Mutating an antibody Fv against the glucose PTS transporter subunit EIIB

The target, glucose PTS transporter subunit EIIB from Actinomycetes: MSKAQQIVDGLGGAENLLDLEACITRLRTEVRHSDAVDVAALKACGAHGVLVSGNVVQVVVGPEADTLAEDIKELL

The starting antibody Fv: VH: EVQLQQSGPELVKPGASVKISCKASGYTFTSHSINWVKQSHGKSLEWIGNIYPNNGVASYNQKFKGKATLTVDKSSTTAYMELRSLTSEDSAVYYCTRAQEKGPGLAYWGQGTTLTVSS VL: DIVMTQSHKFMSTSVGDRVSITCKASQDVRKFLAWYQQKPGQSPKLLIYSASTRHTGVPDRFTGSGSGTDFTFTISSVQAEDLAVYYCQQGYSETLTFGGGTKLEIK

A model of the two together, with the target as the first chain:
Amino acid sequence: MSKAQQIVDGLGGAENLLDLEACITRLRTEVRHSDAVDVAALKACGAHGVLVSGNVVQVVVGPEADTLAEDIKELL
Amino acid sequence: EVQLQQSGPELVKPGASVKISCKASGYTFTSHSINWVKQSHGKSLEWIGNIYPNNGVASYNQKFKGKATLTVDKSSTTAYMELRSLTSEDSAVYYCTRAQEKGPGLAYWGQGTTLTVSS
Amino acid sequence: DIVMTQSHKFMSTSVGDRVSITCKASQDVRKFLAWYQQKPGQSPKLLIYSASTRHTGVPDRFTGSGSGTDFTFTISSVQAEDLAVYYCQQGYSETLTFGGGTKLEIK
């Protein structure tokens, strides 16, 4: 399973993901249900941190953020 | 092939509870939430809520909080909905449904379970 | 909750006609809008998602358009088997909501 797919699954699946953009080292996402976000799974697949504020979820992935964002958009 | 198989029709008295099952097959059960939808006779569809089998977290339409309880059993790949304190207003067809792989479109539907609440 | 309004409960048409069904959202739902067909005695069937994308296997006579609050579902050449109720549904908010449905009658 790709890192991109693991991140989507950790965010509650494609059905939960409303928006996604890369911001330097982060994936800034908007989700439908923040309670569906699996922080432990995101960290297990390599996220350095996960910040949840309401329905905005930021996943710190490092310098590959742009590449991951493109890969994730292809899964949507 | 993705399939959702629901338990059979129920005829119950007011005040009772009922538990409807939805057996999932043809995909990895923990990869998608299971949604529940109510359809009263001659009326539109109402989303009751969903449950994420990976962590057991459920989200509810406010209208159904206190009425419906959603659970999953990962070992049997089955989702459940319990409806409590039944009244005639609860008489309806209830569906379990799952989104397609892309976006929020509900592509896979159970066959429906008819609930009749009658004195 | 976001209220989804289908202004026509019934529409009558003939085979071969073009018909359009509208759906309005009470709030901006961007493109998170789906259309379903439900024939008598059957479960709903997904036709359109993300406002304009056909689900796999759906004939190309079925199209969707719109974004934000105003959405349209069109059948370009109605067939006899298109007798059904059509529902819109937004998938943007935490609570999914459906329109009241539009029953397409074919004479």

Heavy-chain residues carry the prefix H:, light-chain residues L:, and target residues none; numbering is sequential along each chain. In the starting model, the heavy chain met helical E15, D35 and A36 and loop residues G12 and H33. The light chain lay against strand residues L18 and E30 and the loop bearing R32 and H33. All structures and binding outcomes here were computed, not measured.

Round 1. H:K102F + L:F32T changed a CDR-H3 lysine that grazed L75 and L76 and a CDR-L1 ring resting on L18. Predicted affinity was lower than for the start. H:F102 packed against Q5 and L75, but L:T32 hardly reached L18, and L:S93 lost its backbone hydrogen bond to R32. Uncovering the leucine may have outweighed the new packing.

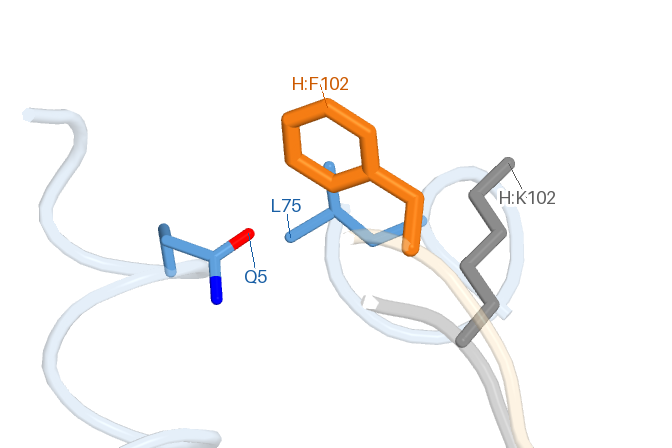
H:K102F near Q5 and L75, with the old binder laid onto the new pose; in close-ups, old side chains are gray, new ones orange and target residues blue. The close-ups each come from a single predicted structure, whose polar contacts are dashed; some don't hold up in repeat predictions, and the text doesn't count them.

Round 2. In H:Y52F + L:R30L, the CDR-H2 tyrosine had packed against G12 and A36 and hydrogen-bonded to N16 and H33, while the CDR-L1 arginine had formed a salt bridge with E30. The predicted loss was large. No reliable pose emerged, plausibly because both replacements removed polar groups that anchored the antibody.

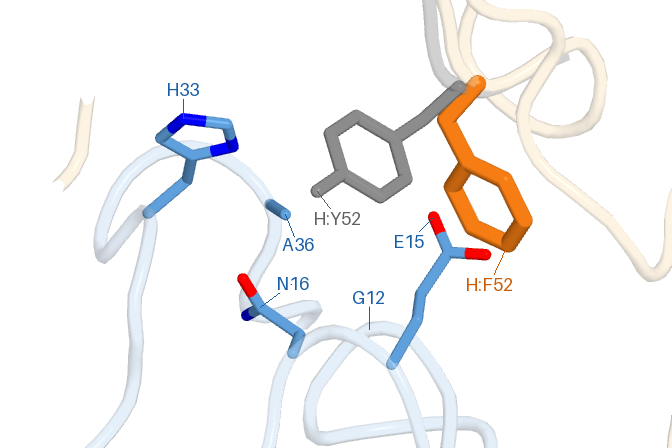
H:Y52F laid onto the earlier pose, near G12, N16, H33 and A36.

Round 3. H:N50H + H:K102L replaced two lightly engaged residues, a CDR-H2 asparagine near E15, R32 and H33 and the lysine near L75 and L76. The modelled interface deteriorated. H:H50 packed against H33, but H:W47, H:Y52 and H:S59 lost their contacts with it, suggesting that the added ring disturbed its neighbours. H:L102 only skimmed Q5 and L75.

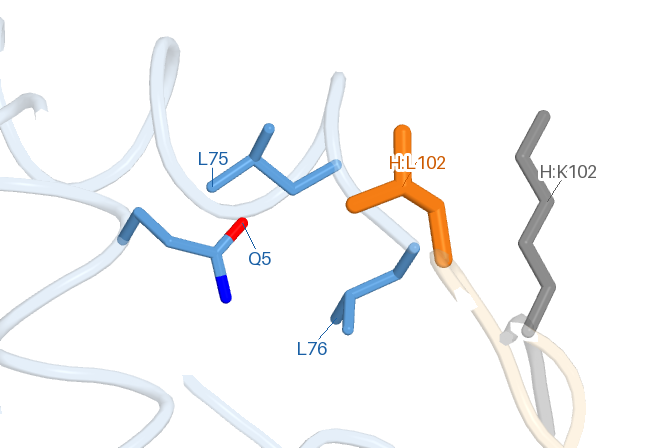
H:K102L beside Q5, L75 and L76.

Round 4. H:V57K + L:E94M altered a CDR-H2 valine lying against D35 and a CDR-L3 glutamate that held H33 through packing and a backbone hydrogen bond. The variant was predicted to bind far more weakly. Lysine might seem a natural partner for D35, but the complex could not be modelled with confidence, leaving the cause unknown.

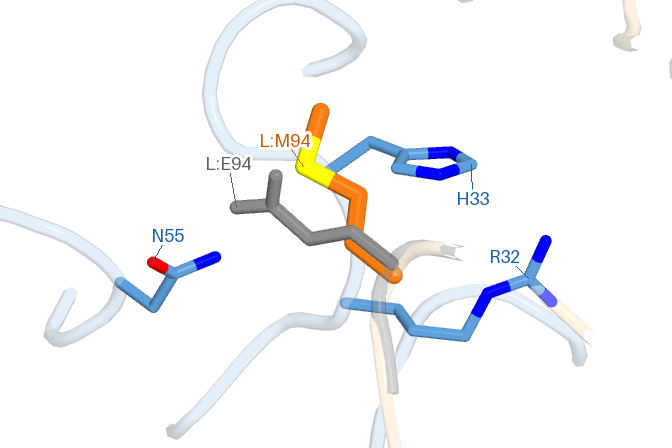
L:E94M laid onto the earlier pose, near R32, H33 and N55.

Round 5. L:Y92G + L:E94R exchanged the CDR-L3 tyrosine covering L18 and the glutamate holding H33. Predicted affinity was much lower, with no dependable pose. Glycine offered no side chain to cover L18, and arginine may have been repelled by the target's R32.

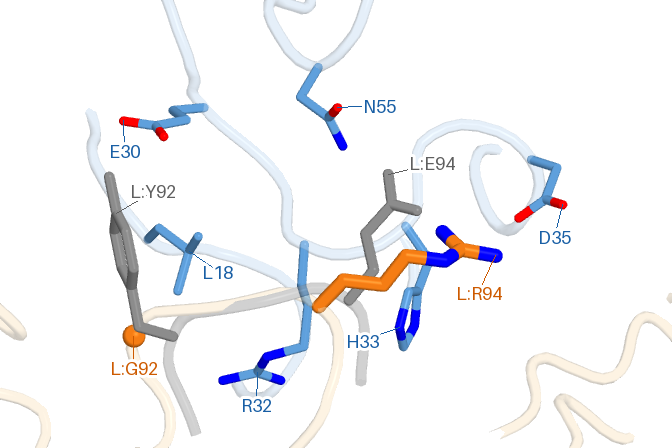
L:E94R and L:Y92G with L18, E30, R32 and H33.

Round 6. H:S59Q + L:L96Y enlarged a CDR-H2 serine touching H33 and a CDR-L3 leucine touching R32. The modelled interface improved greatly, and this became the running best. Both positions kept their packing, while H:Q59 added a hydrogen bond to D35 and L:Y96 one to R32. L:E94 also bonded to R32 through the backbone, and H:Y52 traded its H33 bond for one to the G12 backbone, although H:W47 lost contact with H33. The longer polar side chains apparently reached partners their predecessors could not.

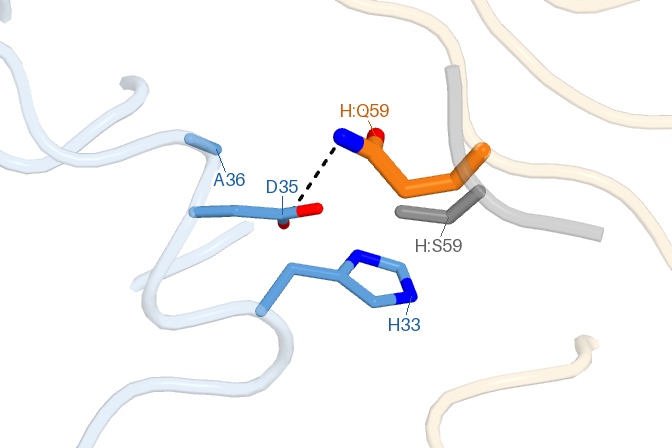
H:S59Q beside H33, D35 and A36.

Round 7. H:Q59S + L:E94S reverted the glutamine bonded to D35 and shortened the glutamate lying against H33. This was expected to hurt relative to the running best. L:S94 kept the backbone bonds to R32 and H33 but no longer packed against H33, and the D35 bond vanished. Serine was probably too short at one or both positions.

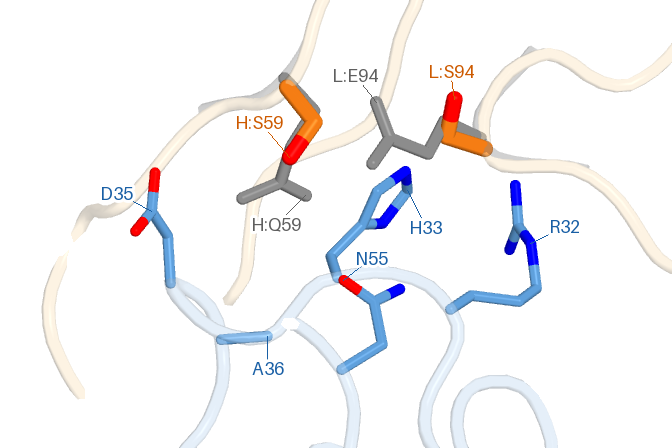
L:E94S and H:Q59S near R32, H33 and D35.

Round 8. H:N35E + L:S93E introduced acids in place of a CDR-H1 asparagine at the edge of E15 and a CDR-L3 serine with a backbone bond to R32. A large predicted loss followed, and the pose was uncertain. Repulsion between H:E35 and E15 was a plausible contributor.

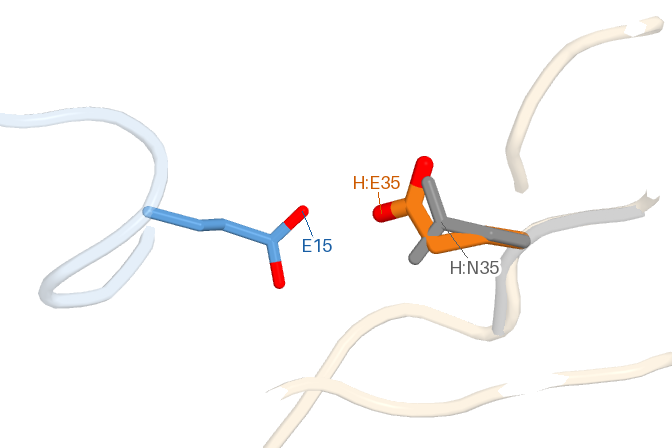
H:N35E laid onto the earlier pose, next to E15.

Round 9. With H:S33V + L:Y92D, a CDR-H1 serine gave up the hydroxyl that bonded to E15, and the tyrosine on L18 became an acid. The pair was expected to hurt badly. No trustworthy pose was found; aspartate seemed poorly suited to a spot between hydrophobic L18 and acidic E30.

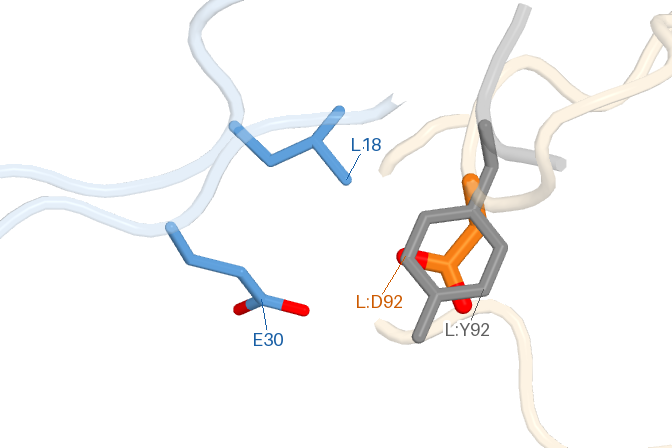
L:Y92D near L18 and E30.

Round 10. L:Y92R + L:Y96S replaced two CDR-L3 tyrosines, one covering L18 and the other packed against and bonded to R32. The design was predicted to bind more weakly. L:R92 merely brushed L18, E30 and R32, forming no salt bridge, and L:S96 scarcely reached R32. Neither appeared to replace the broad surface of a ring.

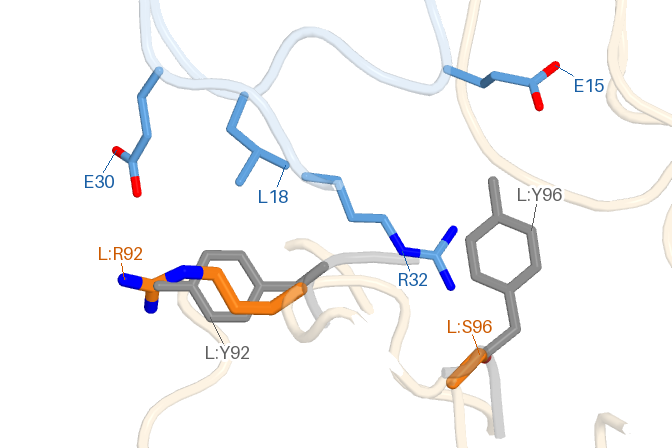
L:Y92R and L:Y96S among E15, L18, E30 and R32.

Round 11. H:Q59N + L:F32M shortened the amide bonded to D35 and swapped the phenylalanine on L18 for a flexible chain. The result was a predicted loss. L:M32 still packed against L18 and H:N59 against H33, but the D35 bond was gone. As with serine in round 7, insufficient reach at H:59 was a possible cause.

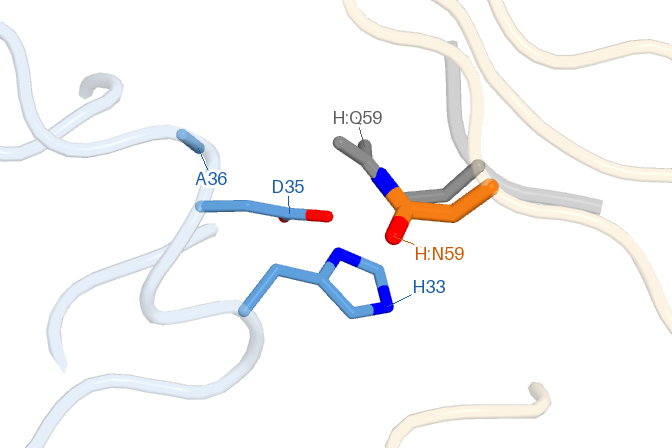
H:Q59N near H33, D35 and A36.

Round 12. L:E94K + L:Y96L reversed the charge of the glutamate at R32 and H33 and reverted the tyrosine bonded to R32. Predicted affinity fell. Packing survived, but both positions lost their hydrogen bonds to R32. Leucine had no hydroxyl to offer, and lysine may have been unwelcome beside another positive charge.

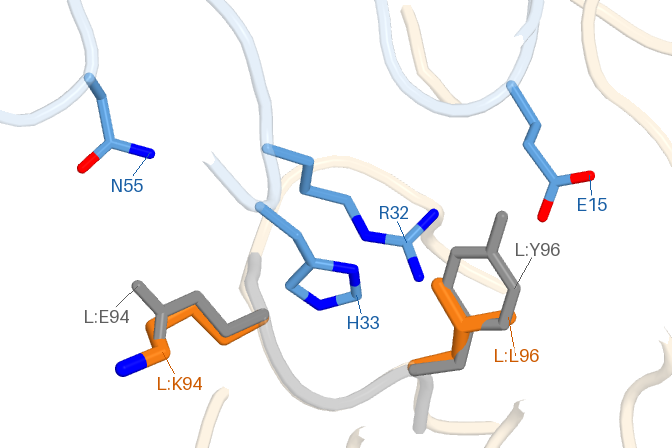
L:E94K and L:Y96L with E15, R32 and H33.

Round 13. H:A99M + H:G103S enlarged two CDR-H3 residues, an alanine against E15 and a glycine just touching A14. The modelled interface deteriorated sharply. H:M99 still packed against E15, H:S103 grazed L76, and a backbone bond to R32 passed from L:E94 to L:G91. These modest contact changes did not explain so large a loss.

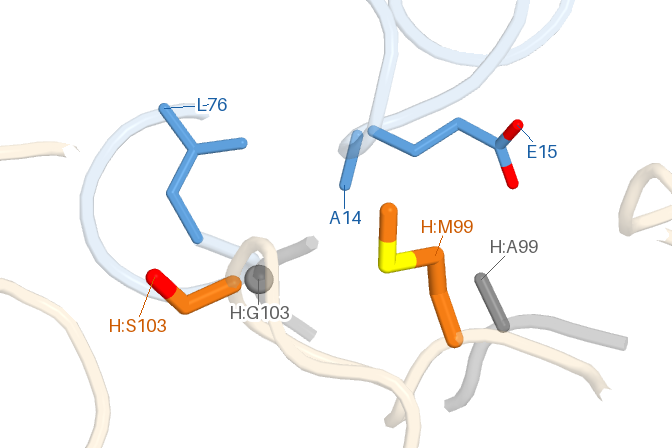
H:A99M and H:G103S near A14, E15 and L76.

Round 14. H:G103T + L:Y96R changed the glycine near A14 and the tyrosine holding R32. Weaker binding was predicted. The pose shifted, H:T103 found no stable contact, and H:S33 lost its bond to E15. L:R96 formed a salt bridge with E15 but also sat close to R32, whose like charge may have offset that attraction.

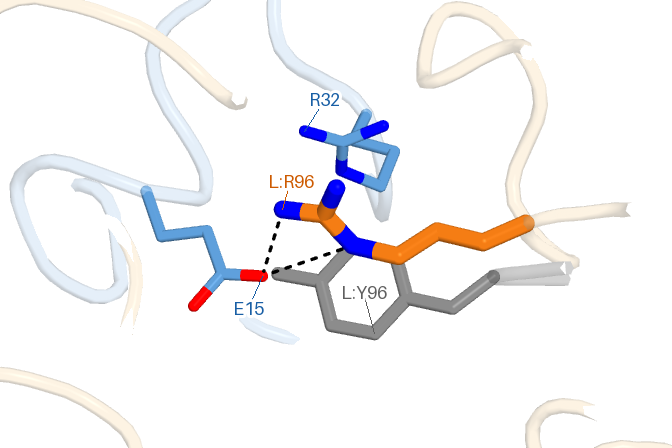
L:Y96R with E15 and R32.

Round 15. H:N35D + L:Y92K put charges in place of the asparagine near E15 and the tyrosine on L18. Predicted affinity dropped steeply. H:D35 lay close to the equally negative E15, L:K92 made only glancing contact with L18 and R32, and H:Y52 lost its hold on G12. Both repulsion and lost packing were likely causes, consistent with earlier variants at these positions.

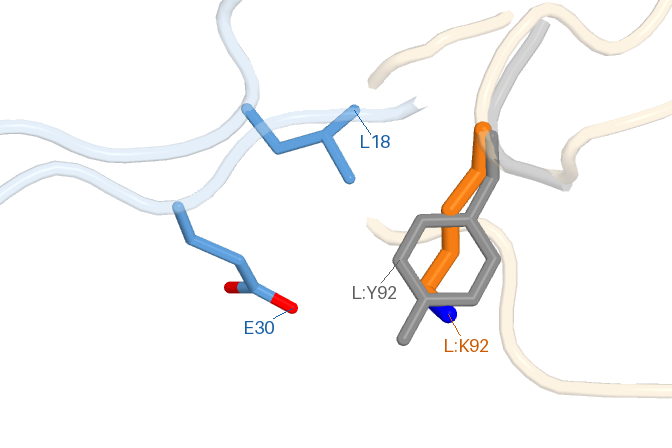
L:Y92K near L18 and E30.

Round 16. H:N54F + H:K102R replaced a CDR-H2 asparagine bonded to D38 and the lysine, which by then packed against L75. The variant was predicted to bind more tightly and became the running best. H:F54 packed against M1 and D9, while H:R102 lay against L76 and bonded to the E74 backbone, which the side chains of phenylalanine and leucine could not do. H:Y52 moved from A36 toward G13 and D9, trading its G12 bond for one to D9. The new contacts apparently outweighed losing the D38 bond and that between H:S33 and E15.

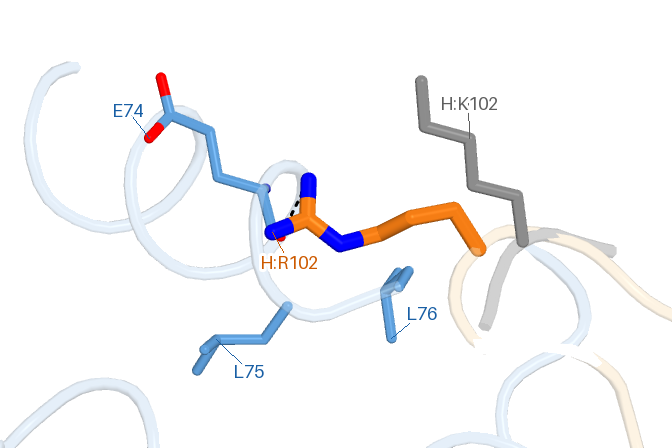
H:K102R beside E74, L75 and L76, with the old binder laid onto the new pose.

Round 17. H:E101K + L:E94Y exchanged two glutamates, one in CDR-H3 skimming L75 and L76, the other holding R32 and H33. A predicted gain made this the running best. H:K101 packed against both leucines, probably through its long hydrocarbon stem. L:Y94 kept the backbone bonds and H33 packing and added a hydrogen bond to D35, as H:Q59 lost its bonds to D35 and H33. H:W47 regained contact with H33. Removing two negative charges may also have suited this acidic target.

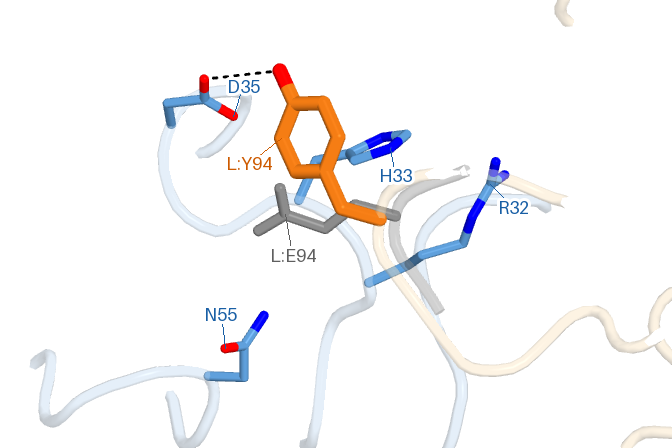
L:E94Y with R32, H33 and D35.

Round 18. H:S33Y + H:Y52H changed the serine, now only just touching E15, and the tyrosine that bonded to D9 and covered D9, G12 and G13. The design was predicted to bind much more weakly. H:Y33 packed against G12 and E15 and bonded to the G12 backbone, but H:H52 retained only the G12 packing. The L:R30 salt bridge to D19 and the L:Y92 bond to E30 also disappeared. The new tyrosine seemingly could not compensate for these losses.

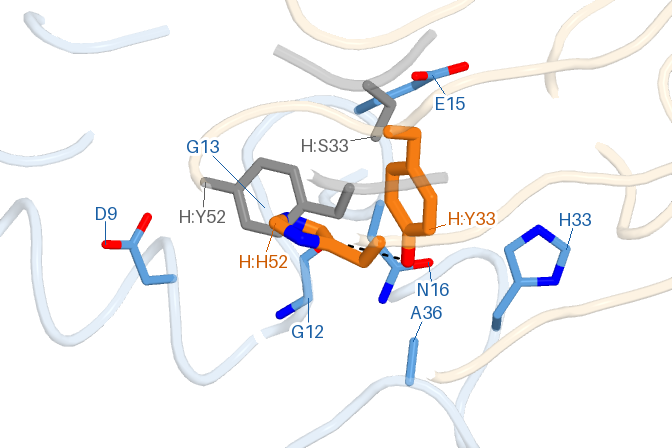
H:Y52H and H:S33Y near D9, G12, G13 and E15.

The best design came from round 17 and carried H:N54F + H:S59Q + H:E101K + H:K102R + L:E94Y + L:L96Y. Its interface was modelled with confidence, and its predicted affinity was far higher than that of the start.

Its sequence: VH: EVQLQQSGPELVKPGASVKISCKASGYTFTSHSINWVKQSHGKSLEWIGNIYPFNGVAQYNQKFKGKATLTVDKSSTTAYMELRSLTSEDSAVYYCTRAQKRGPGLAYWGQGTTLTVSS VL: DIVMTQSHKFMSTSVGDRVSITCKASQDVRKFLAWYQQKPGQSPKLLIYSASTRHTGVPDRFTGSGSGTDFTFTISSVQAEDLAVYYCQQGYSYTYTFGGGTKLEIK

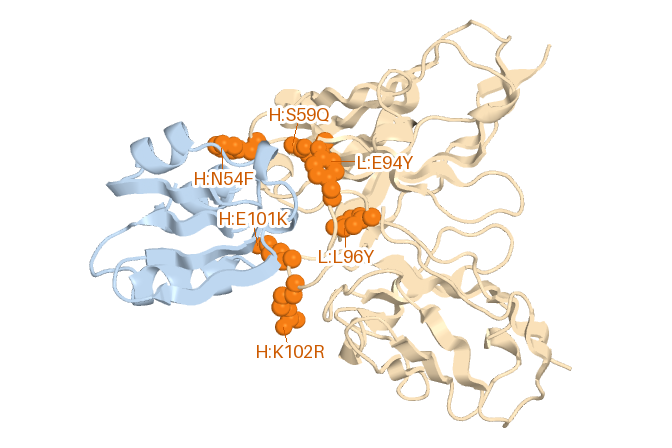
The final complex, with the target pale blue, the binder pale orange and side chains that differ from the start as orange spheres.

Because mutations came in pairs, individual preferences remained inferences. Around R32, H33 and D35, the predictions favored tyrosines at L:94 and L:96, which combined packing with hydrogen bonds, supported by H:W47, H:Q59 and the CDR-L3 backbone. They favored aromatic cover for L18 from L:F32 and L:Y92, with L:R30 pairing with D19 and E30. On the heavy chain, they favored tyrosine at H:52 over D9, G12 and G13, phenylalanine at H:54 against M1, and long basic side chains at H:101 and H:102 near L75 and L76. Around E15, they favored compact, neutral residues such as H:N35 and H:A99. The changes to avoid, by these predictions, were acids at H:35, positive charges at L:94 or L:96 beside R32, replacement of H:Y52 or L:Y92, and added bulk at H:99 or H:103.